# Substitutions in a nanobody against a HicB-like antitoxin

The target is a HicB-like antitoxin domain-containing protein from Alphaproteobacteria.

Target sequence: MATVIALIHRDEGSDYGISFPDFPGCVSGGATLEDAFRRGRETLAAHVEALVEDDEGLPAVRSLDALKADLALAEDFADAELIGAIEVELPGKSKRINVSLEERLLERIDRRAQSLGLNRSAYLAEAARREMGG

Starting nanobody: ELQLVESGGGLVQAGGSLTVSCAASGFSIRISLVGWSRQAPGKERELVAYIAYPNYIKYEDTVKGRFTISRDNAKNTLYLQMNSLKPEDTAMYYCARFRYFRGKVYYWGQGTQVTVSG

Here is the predicted structure of the unmutated complex.
């Protein structure tokens, strides 16, 4: 679990918006503060999953003090009505490994992965998780 | 190189429809905050609509119900379908990648002109 800092602000028309400075482009909102936090948590979790699926690196998750010291974020903090913290499960770091697989099996693995919208590594990880019950 | 290229603008009669598109390169629109702003002559740019992953969509009140934002992740392309157009919708329409909603922008496109007559 990691604690991610969120900024909450009021949209025109009295809706609440929520954004995450360490996850640029990850935004959500709601008609109430409670909805903005609930939807924000869901959106952040989905955003993390999407970064993993696209095989992109996760950004560093910085403390509030570090974020306030970042001059590029000064306007974002000045505009925020509230500062919040949301816990999210971050995946562990990927490790590069070498494996040997029978050639025809590997072809079938790659076809199945492609049909599910997964790369080879993601498919193998998912298959292992399913076999282990987790 | 990161680029946003708008197309599809033109002259249309009031009450008509038009779709503008924005081809993105150098980044994925799937997990980005992307959208459209417009600038009428003599006015400031104003937000029109944006979309964020997975499907968080916001419209400015004056276009709500008439305009539809969408994206095609396979083509890395953003669209704005504009229906029931009014002369007040005449503007240069810009595609944008936003850092933070409420108008903080990483990149703008060059814009595509939409002119509504009649």
């Amino acid at each position: 679990m990691a604690t991610v800092i969120a900024l909450i602000h009021r949209d025109e028309g009295s809706d609440y918006g929520i954004s995450f400075p360490d996850f640029p482009g990850c935004v959500s909102g709601g008609a109430t503060l409670e909805d903005a936090f609930r939807r924000g948590r869901e959106t952040l979790a989905a955003h993390v999953e999407a970064l993993v699926e696209d095989d992109e690196g996760l950004p560093a998750v910085r403390s509030l003090d570090a974020l306030k010291a970042d001059l590029a974020l000064a306007e974002d903090f000045a505009d925020a009505e509230l500062i919040g913290a949301i816990e999210v499960e971050l995946p562990g770091k990927s490790k590069r490994i070498n494996v040997s697989l029978e050639e025809r099996l590997l072809e079938r693995i790659d076809r199945r992965a492609q049909s599910l919208g997964l790369n080879r590594s993601a498919y193998l990880a998912e298959a292992a998780r399913r076999e282990m019950g987790g | 190189e990161l680029q946003l290229v708008e197309s599809g603008g033109g002259l249309v009669q009031a009450g008509g429809s038009l779709t503008v598109s924005c081809a993105a390169s150098g980044f994925s629109i799937r997990i980005s905050l992307v959208g459209w702003s417009r600038q009428a002559p003599g006015k400031e740019r104003e937000l029109v609509a944006y979309i964020a992953y997975p499907n968080y969509i916001k419209y400015e009140d004056t276009v709500k119900g008439r305009f539809t934002i969408s994206r095609d992740n396979a083509k890395n392309t953003l669209y704005l379908q504009m229906n029931s157009l009014k002369p007040e919708d005449t503007a240069m329409y810009y595609c944008a990648r936003f850092r933070y909603f409420r108008g903080k922008v990483y990149y703008w496109g060059q814009g595509t002109q939409v002119t509504v007559s009649g």

The site combines a helical face (target Ala46, His47, Ala50, Leu51), a loop and strands (target His9, Ser19, Gly25, Val27), and two acidic patches (target Glu53, Asp54, Glu56 and Glu75, Asp76, Asp79). The nanobody meets it with its binding loops, CDR1, CDR2 and CDR3.

Numbering runs sequentially along each chain, without an antibody scheme, and residues belong to the nanobody unless marked as the target's. Each mutant is compared with the parent sequence, the best design so far. All structures and changes in binding are computed, not measured.

## Tyr56 to Leu and Tyr100 to Leu

With leucine replacing both tyrosines, predicted binding is essentially unchanged, and the parent sequence stays. Leu56 keeps target Val27 but loses target Ser28 and Gly29. Leu100 touches only target Asp76 and, lacking a hydroxyl, gives up hydrogen bonds to target His9 and Asp79. The contacts do not explain why these losses cost so little.

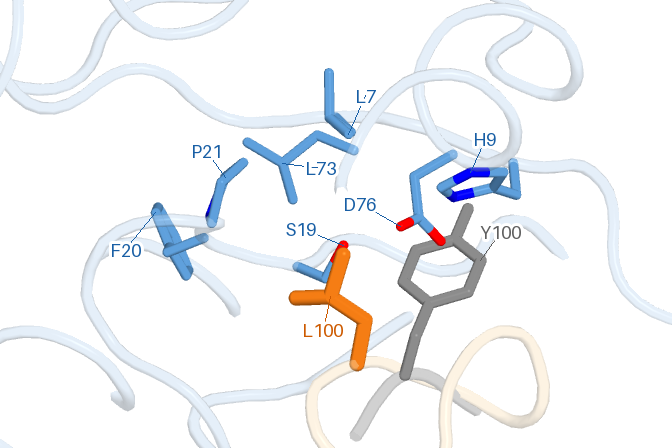
Tyr100 to Leu, with the old side chain gray, the new one orange, and target residues including His9, Ser19 and Asp76 blue. In every panel, a dashed line is a polar contact in that particular model; the description keeps to bonds found in a majority of the models.

## Tyr53 to Asp and Lys104 to His

The mutant carrying Asp53 and His104 ranks lower. In CDR2, Tyr53 lies against target Ala46, His47 and Ala50, whereas aspartate only grazes target Val27 and Thr43. His104 preserves the contact with target Glu75, so the likelier cause is a short, charged group replacing a ring on a largely nonpolar surface.

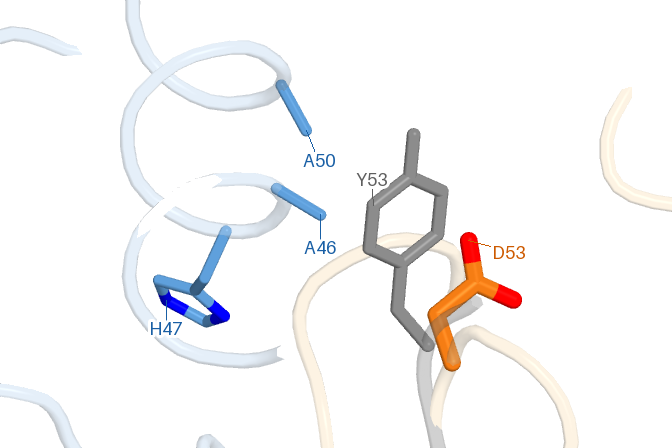
Tyr53 to Asp beside target Ala46, His47 and Ala50.

## Phe101 to Pro

Proline at CDR3 position 101 improves predicted binding and enters the parent sequence. Phenylalanine reaches target His9, Asp11, Gly17 and Val27, while proline keeps only the last, and Glu60 now sits near the like-charged target Glu12. These contacts do not account for the gain. Proline may instead restrict the loop to a suitable shape.

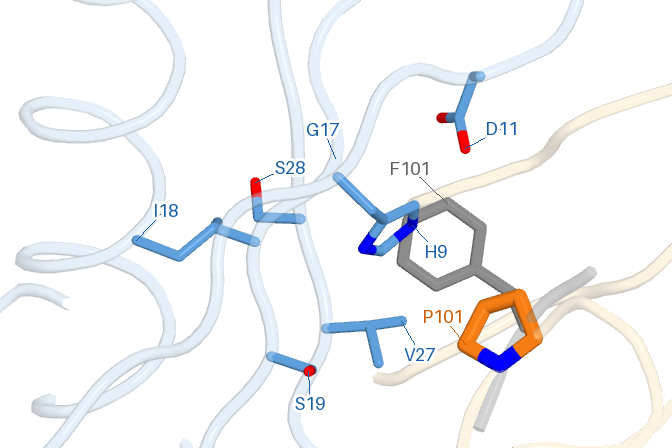
Phe101 to Pro near target His9, Asp11, Gly17 and Val27.

## Lys104 to Arg

Exchanging Lys104 for arginine leaves the ranking about the same, and the substitution is not kept. The lysine has no stable partner in this parent sequence, and arginine only brushes target Glu75. Nearby, Arg102 trades its salt bridge with target Asp79 for one with target Asp11.

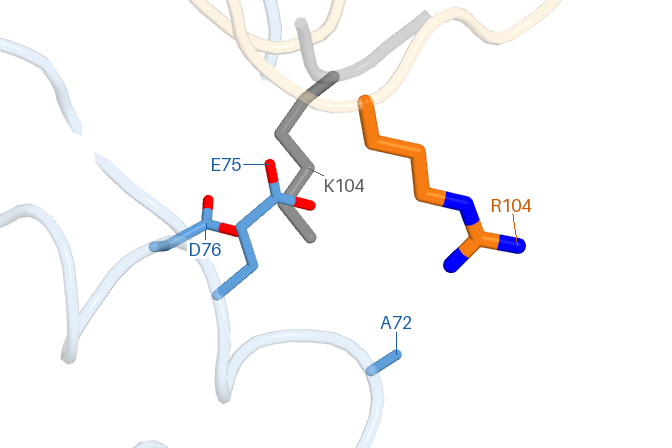
Lys104 to Arg with target Ala72, Glu75 and Asp76.

## Leu33 to His, Ala52 to Leu and Lys104 to Glu

Together, His33, Leu52 and Glu104 make a far poorer predicted binder, with no reliably modelled complex. In the parent sequence, Leu33 rests on target Gly25 and Val27, and Ala52 just reaches the same pair. Added polarity or bulk may disrupt that fit, or the acidic target may repel Glu104.

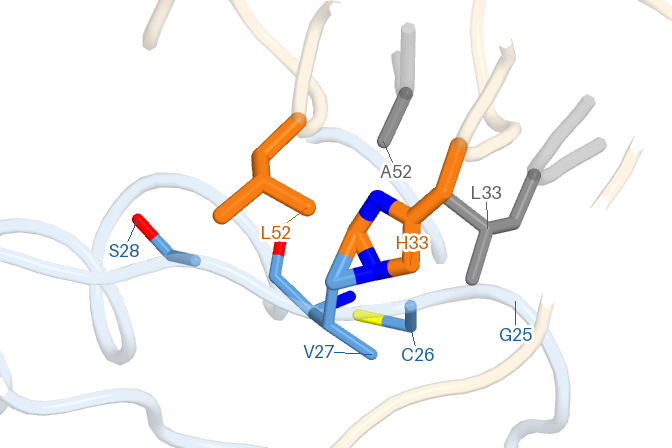
Leu33 to His and Ala52 to Leu along target Gly25 to Ser28.

## Ile31 to Val

Shortening Ile31 to valine reduces predicted binding. This CDR1 residue keeps target Leu51 but exchanges target Glu56 for target Ala50. Farther away, Arg99 loses a backbone hydrogen bond with target Gly25 and its contact with target Leu73, suggesting that one carbon can affect how the nanobody sits.

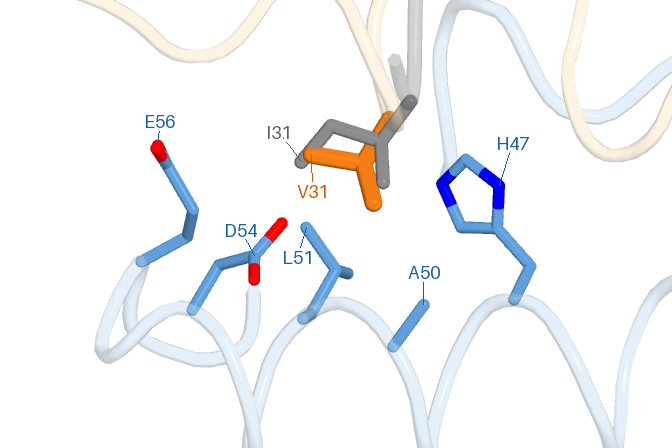
Ile31 to Val among target Ala50, Leu51 and Glu56.

## Ile31 to Val and Lys104 to Arg

The mutant pairing Val31 with Arg104 is predicted to bind worse. Valine shifts its contacts as before, and Arg102 loses its hydrogen bond to the backbone of target Arg10. Arg104 forms a salt bridge with target Glu75, which apparently does not compensate.

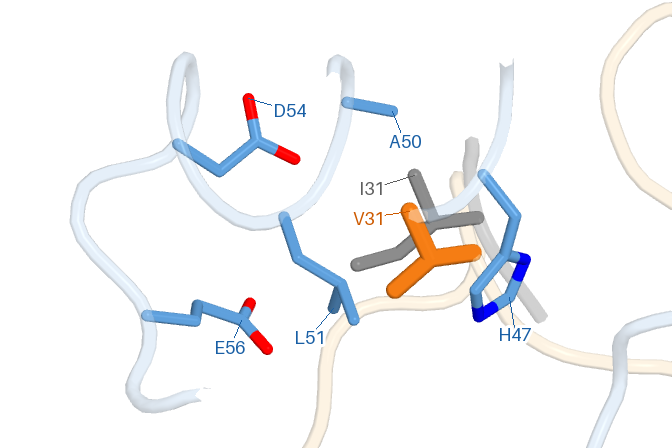
Ile31 to Val in the double mutant, with target Ala50, Leu51 and Glu56.

## Tyr56 to Phe and Tyr100 to Pro

With Phe56 and Pro100, the modelled interface deteriorates. Phe56 loses target Gly29. Pro100 lies against target Ser19, Pro24 and Val27 but cannot supply tyrosine's hydrogen bond to target Asp79. Since the Leu100 mutant tolerates losing that bond, strain from consecutive prolines is a more plausible cause, although neither substitution is tested alone.

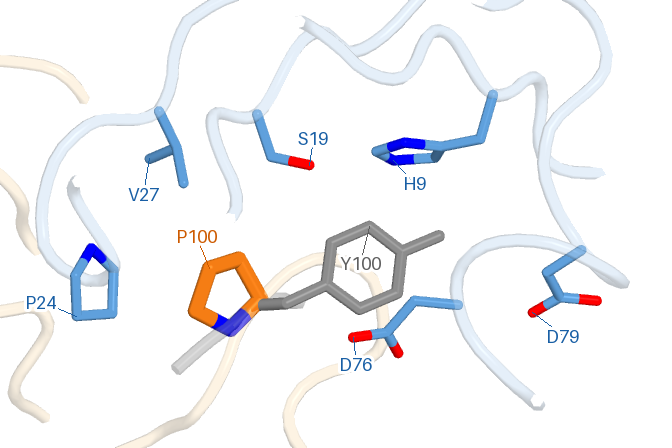
Tyr100 to Pro near target Ser19, Pro24, Val27 and Asp79.

## Ala52 to Leu, Tyr56 to Ser and Phe98 to Asn

The combination of Leu52, Ser56 and Asn98 ranks far lower and cannot be placed on the target with confidence. It removes one ring spanning target Val27 to Gly29 and another skimming target Gly25. Both mutants containing Leu52 fare badly, which suggests crowding at this target loop without proving it.

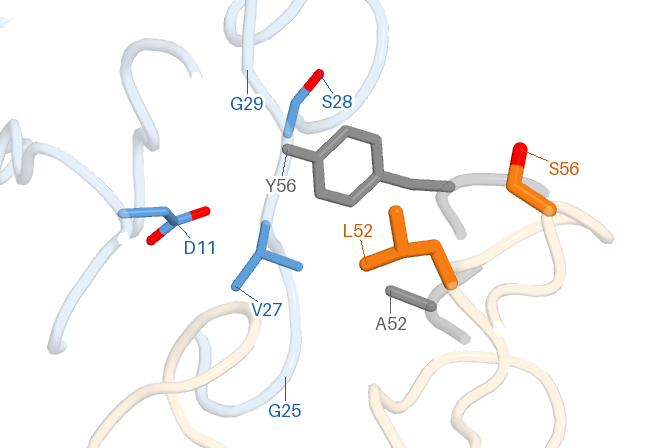
Tyr56 to Ser and Ala52 to Leu beside target Gly25, Val27, Ser28 and Gly29.

## Ala52 to Gly, Tyr100 to Asp and Lys104 to Ala

Predicted binding is greatly reduced with Gly52, Asp100 and Ala104. Aspartate gives up tyrosine's contacts and brings a negative charge close to target Asp76, probably causing repulsion. Neither Gly52 nor Ala104 has a lasting partner. The nanobody shifts, separating Tyr53 from target Ala50 and Tyr56 from target Val27.

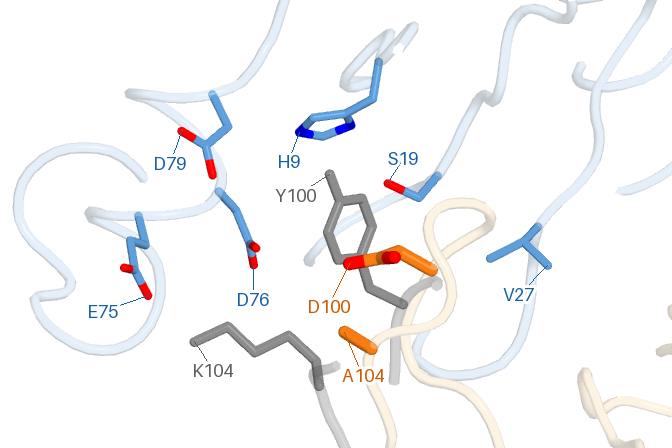
Tyr100 to Asp and Lys104 to Ala with target His9, Glu75, Asp76 and Asp79.

## Tyr53 to Leu and Arg102 to Glu

The mutant with Leu53 and Glu102 is predicted to bind much worse, and its position on the target is uncertain. Leucine removes the flat ring from the target helix, while glutamate reverses the charge that pairs with target Asp79. Either could contribute.

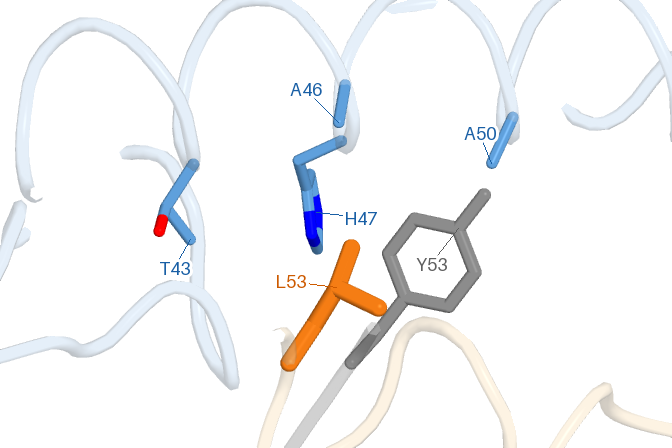
Tyr53 to Leu facing target Thr43, Ala46, His47 and Ala50.

## Ile31 to Val and Ser32 to Tyr

Val31 and Tyr32 give a better predicted binder, which becomes the parent sequence. Valine now touches target Ala50, Leu51 and Glu56 together. Tyrosine lightly meets target Gly25 and Glu56, where serine has no steady contact, and nanobody Ser28 gains hydrogen bonds to target Asp54 and Glu56. Some contacts go, including the salt bridge from Lys58 to target Asp15.

Because Val31 alone ranks lower against the same parent sequence, Tyr32 makes the difference, perhaps by repositioning CDR1.

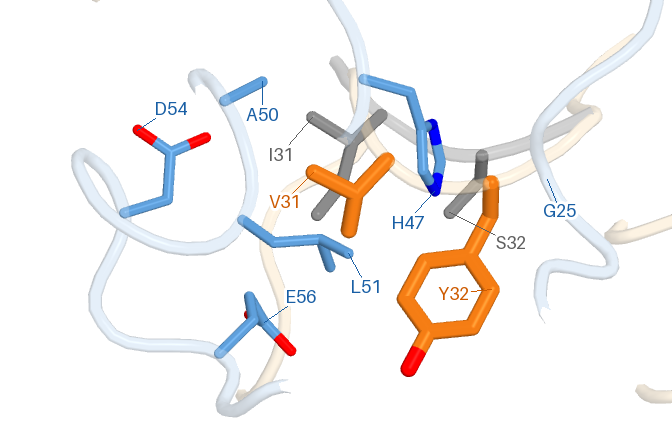
Ile31 to Val and Ser32 to Tyr near target Gly25, Ala50, Leu51 and Glu56.

## Tyr53 to Phe, Pro54 to Leu and Lys104 to Arg

With Phe53, Leu54 and Arg104, the modelled interface improves, and all three are carried forward. Phe53 keeps target Ala46 and Ala50, adds target His47, and forms a backbone hydrogen bond with target Gly25. Leu54 touches target Thr43 more lightly than proline does, while Arg104 forms a salt bridge with target Glu75. Hydrogen bonds also appear from Tyr32 to target Glu56 and from the Val31 backbone to target His47.

Removing proline may let the less polar ring settle against the helix, but the individual contributions remain unresolved.

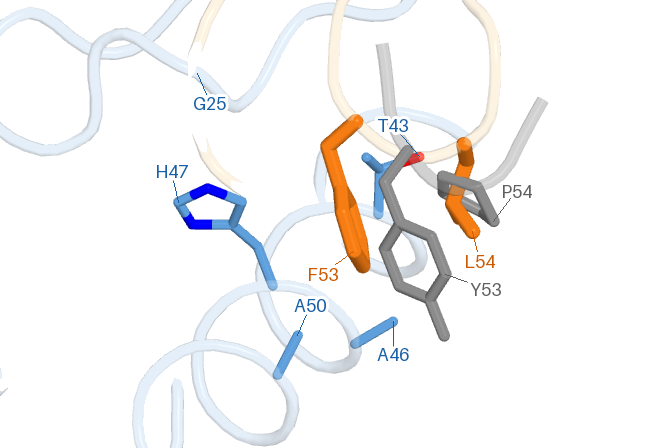
Tyr53 to Phe and Pro54 to Leu with target Gly25, Thr43, Ala46, His47 and Ala50.

## Phe27 to Asn, Phe53 to Asn and Tyr56 to Thr

The mutant bearing Asn27, Asn53 and Thr56 ranks far lower. Position 27 stays marginal, beside target Glu56. Asn53 gains a hydrogen bond to target His47 but loses target Ala46 and Ala50, and Thr56 loses target Ser28. Small polar groups seem a poor exchange for the CDR2 rings.

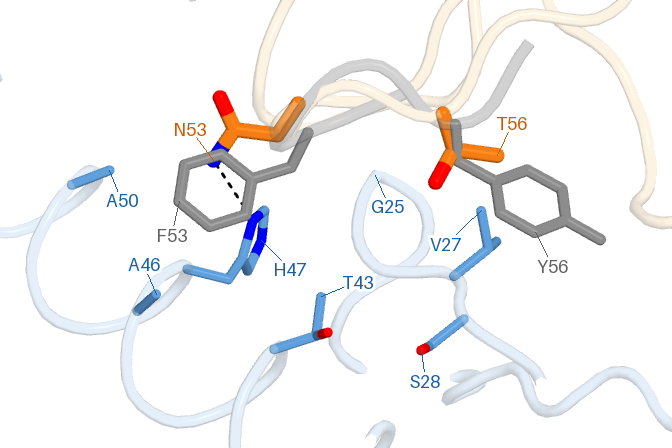
Phe53 to Asn and Tyr56 to Thr beside target Val27, Ser28, Ala46, His47 and Ala50.

## Tyr100 to Trp and Pro101 to Gly

Introducing Trp100 and Gly101 sharply reduces predicted binding. Tyr100 in this parent sequence lies on target Gly17, Ser19 and Val27, whereas tryptophan moves to target Leu7, Pro21 and Asp76. Glycine loses proline's contact with target His9. A larger ring beside a more flexible backbone may rearrange CDR3.

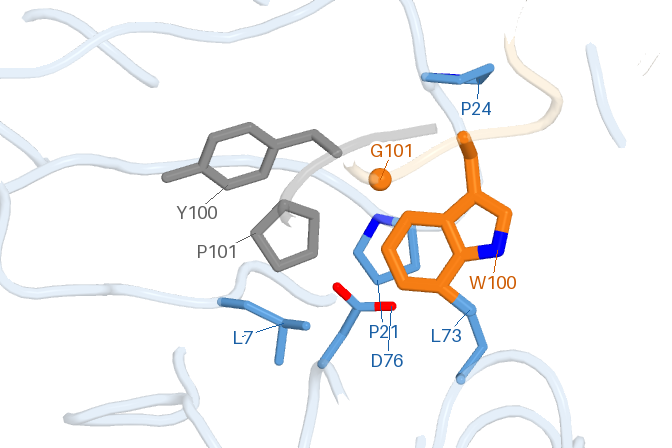
Tyr100 to Trp and Pro101 to Gly near target Leu7, Pro21 and Asp76, with the old binder overlaid on the new pose.

## What the predictions favor

The best design combines Val31, Tyr32, Phe53, Leu54, Pro101 and Arg104. It ranks far higher than the starting nanobody, with a confidently modelled interface.

Final sequence: ELQLVESGGGLVQAGGSLTVSCAASGFSIRVYLVGWSRQAPGKERELVAYIAFLNYIKYEDTVKGRFTISRDNAKNTLYLQMNSLKPEDTAMYYCARFRYPRGRVYYWGQGTQVTVSG

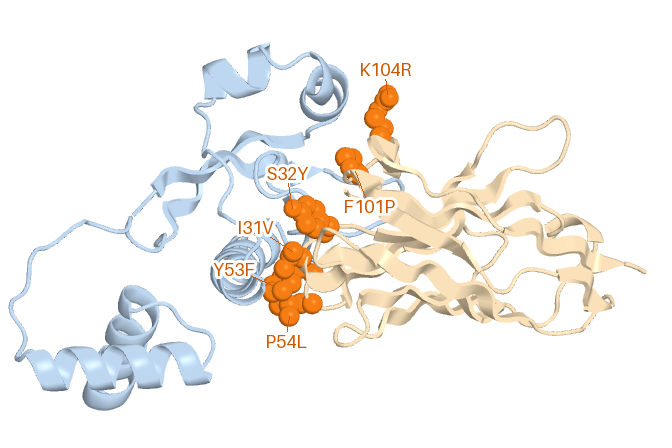
The final complex, with the target pale blue, the nanobody pale orange, and substituted side chains as orange spheres.

The predictions favor a nonpolar center: an aromatic ring at 53 on the target helix, with Tyr56, Tyr100 and a small Ala52 around target Val27. Leucine at 56 and 100 is tolerated in the starting design. Pro101 and the Val31–Tyr32 pair are also favored, possibly for the loop shapes they support.

Around this center, the acidic patches suit hydrogen-bond donors and positive charges. Ser28 and Tyr32 engage target Glu56, and Arg30 pairs with target Glu53 and Asp54. Arg99, Arg102 and Arg104 pair with target Asp76, Asp79 and Glu75, respectively, although Arg104 alone brings no predicted gain.

The predictions disfavor Val31 without Tyr32. On the weaker evidence of combined substitutions, they also disfavor acidic residues in CDR3, small polar residues at 53 or 56, added bulk at 52, and proline or tryptophan at 100.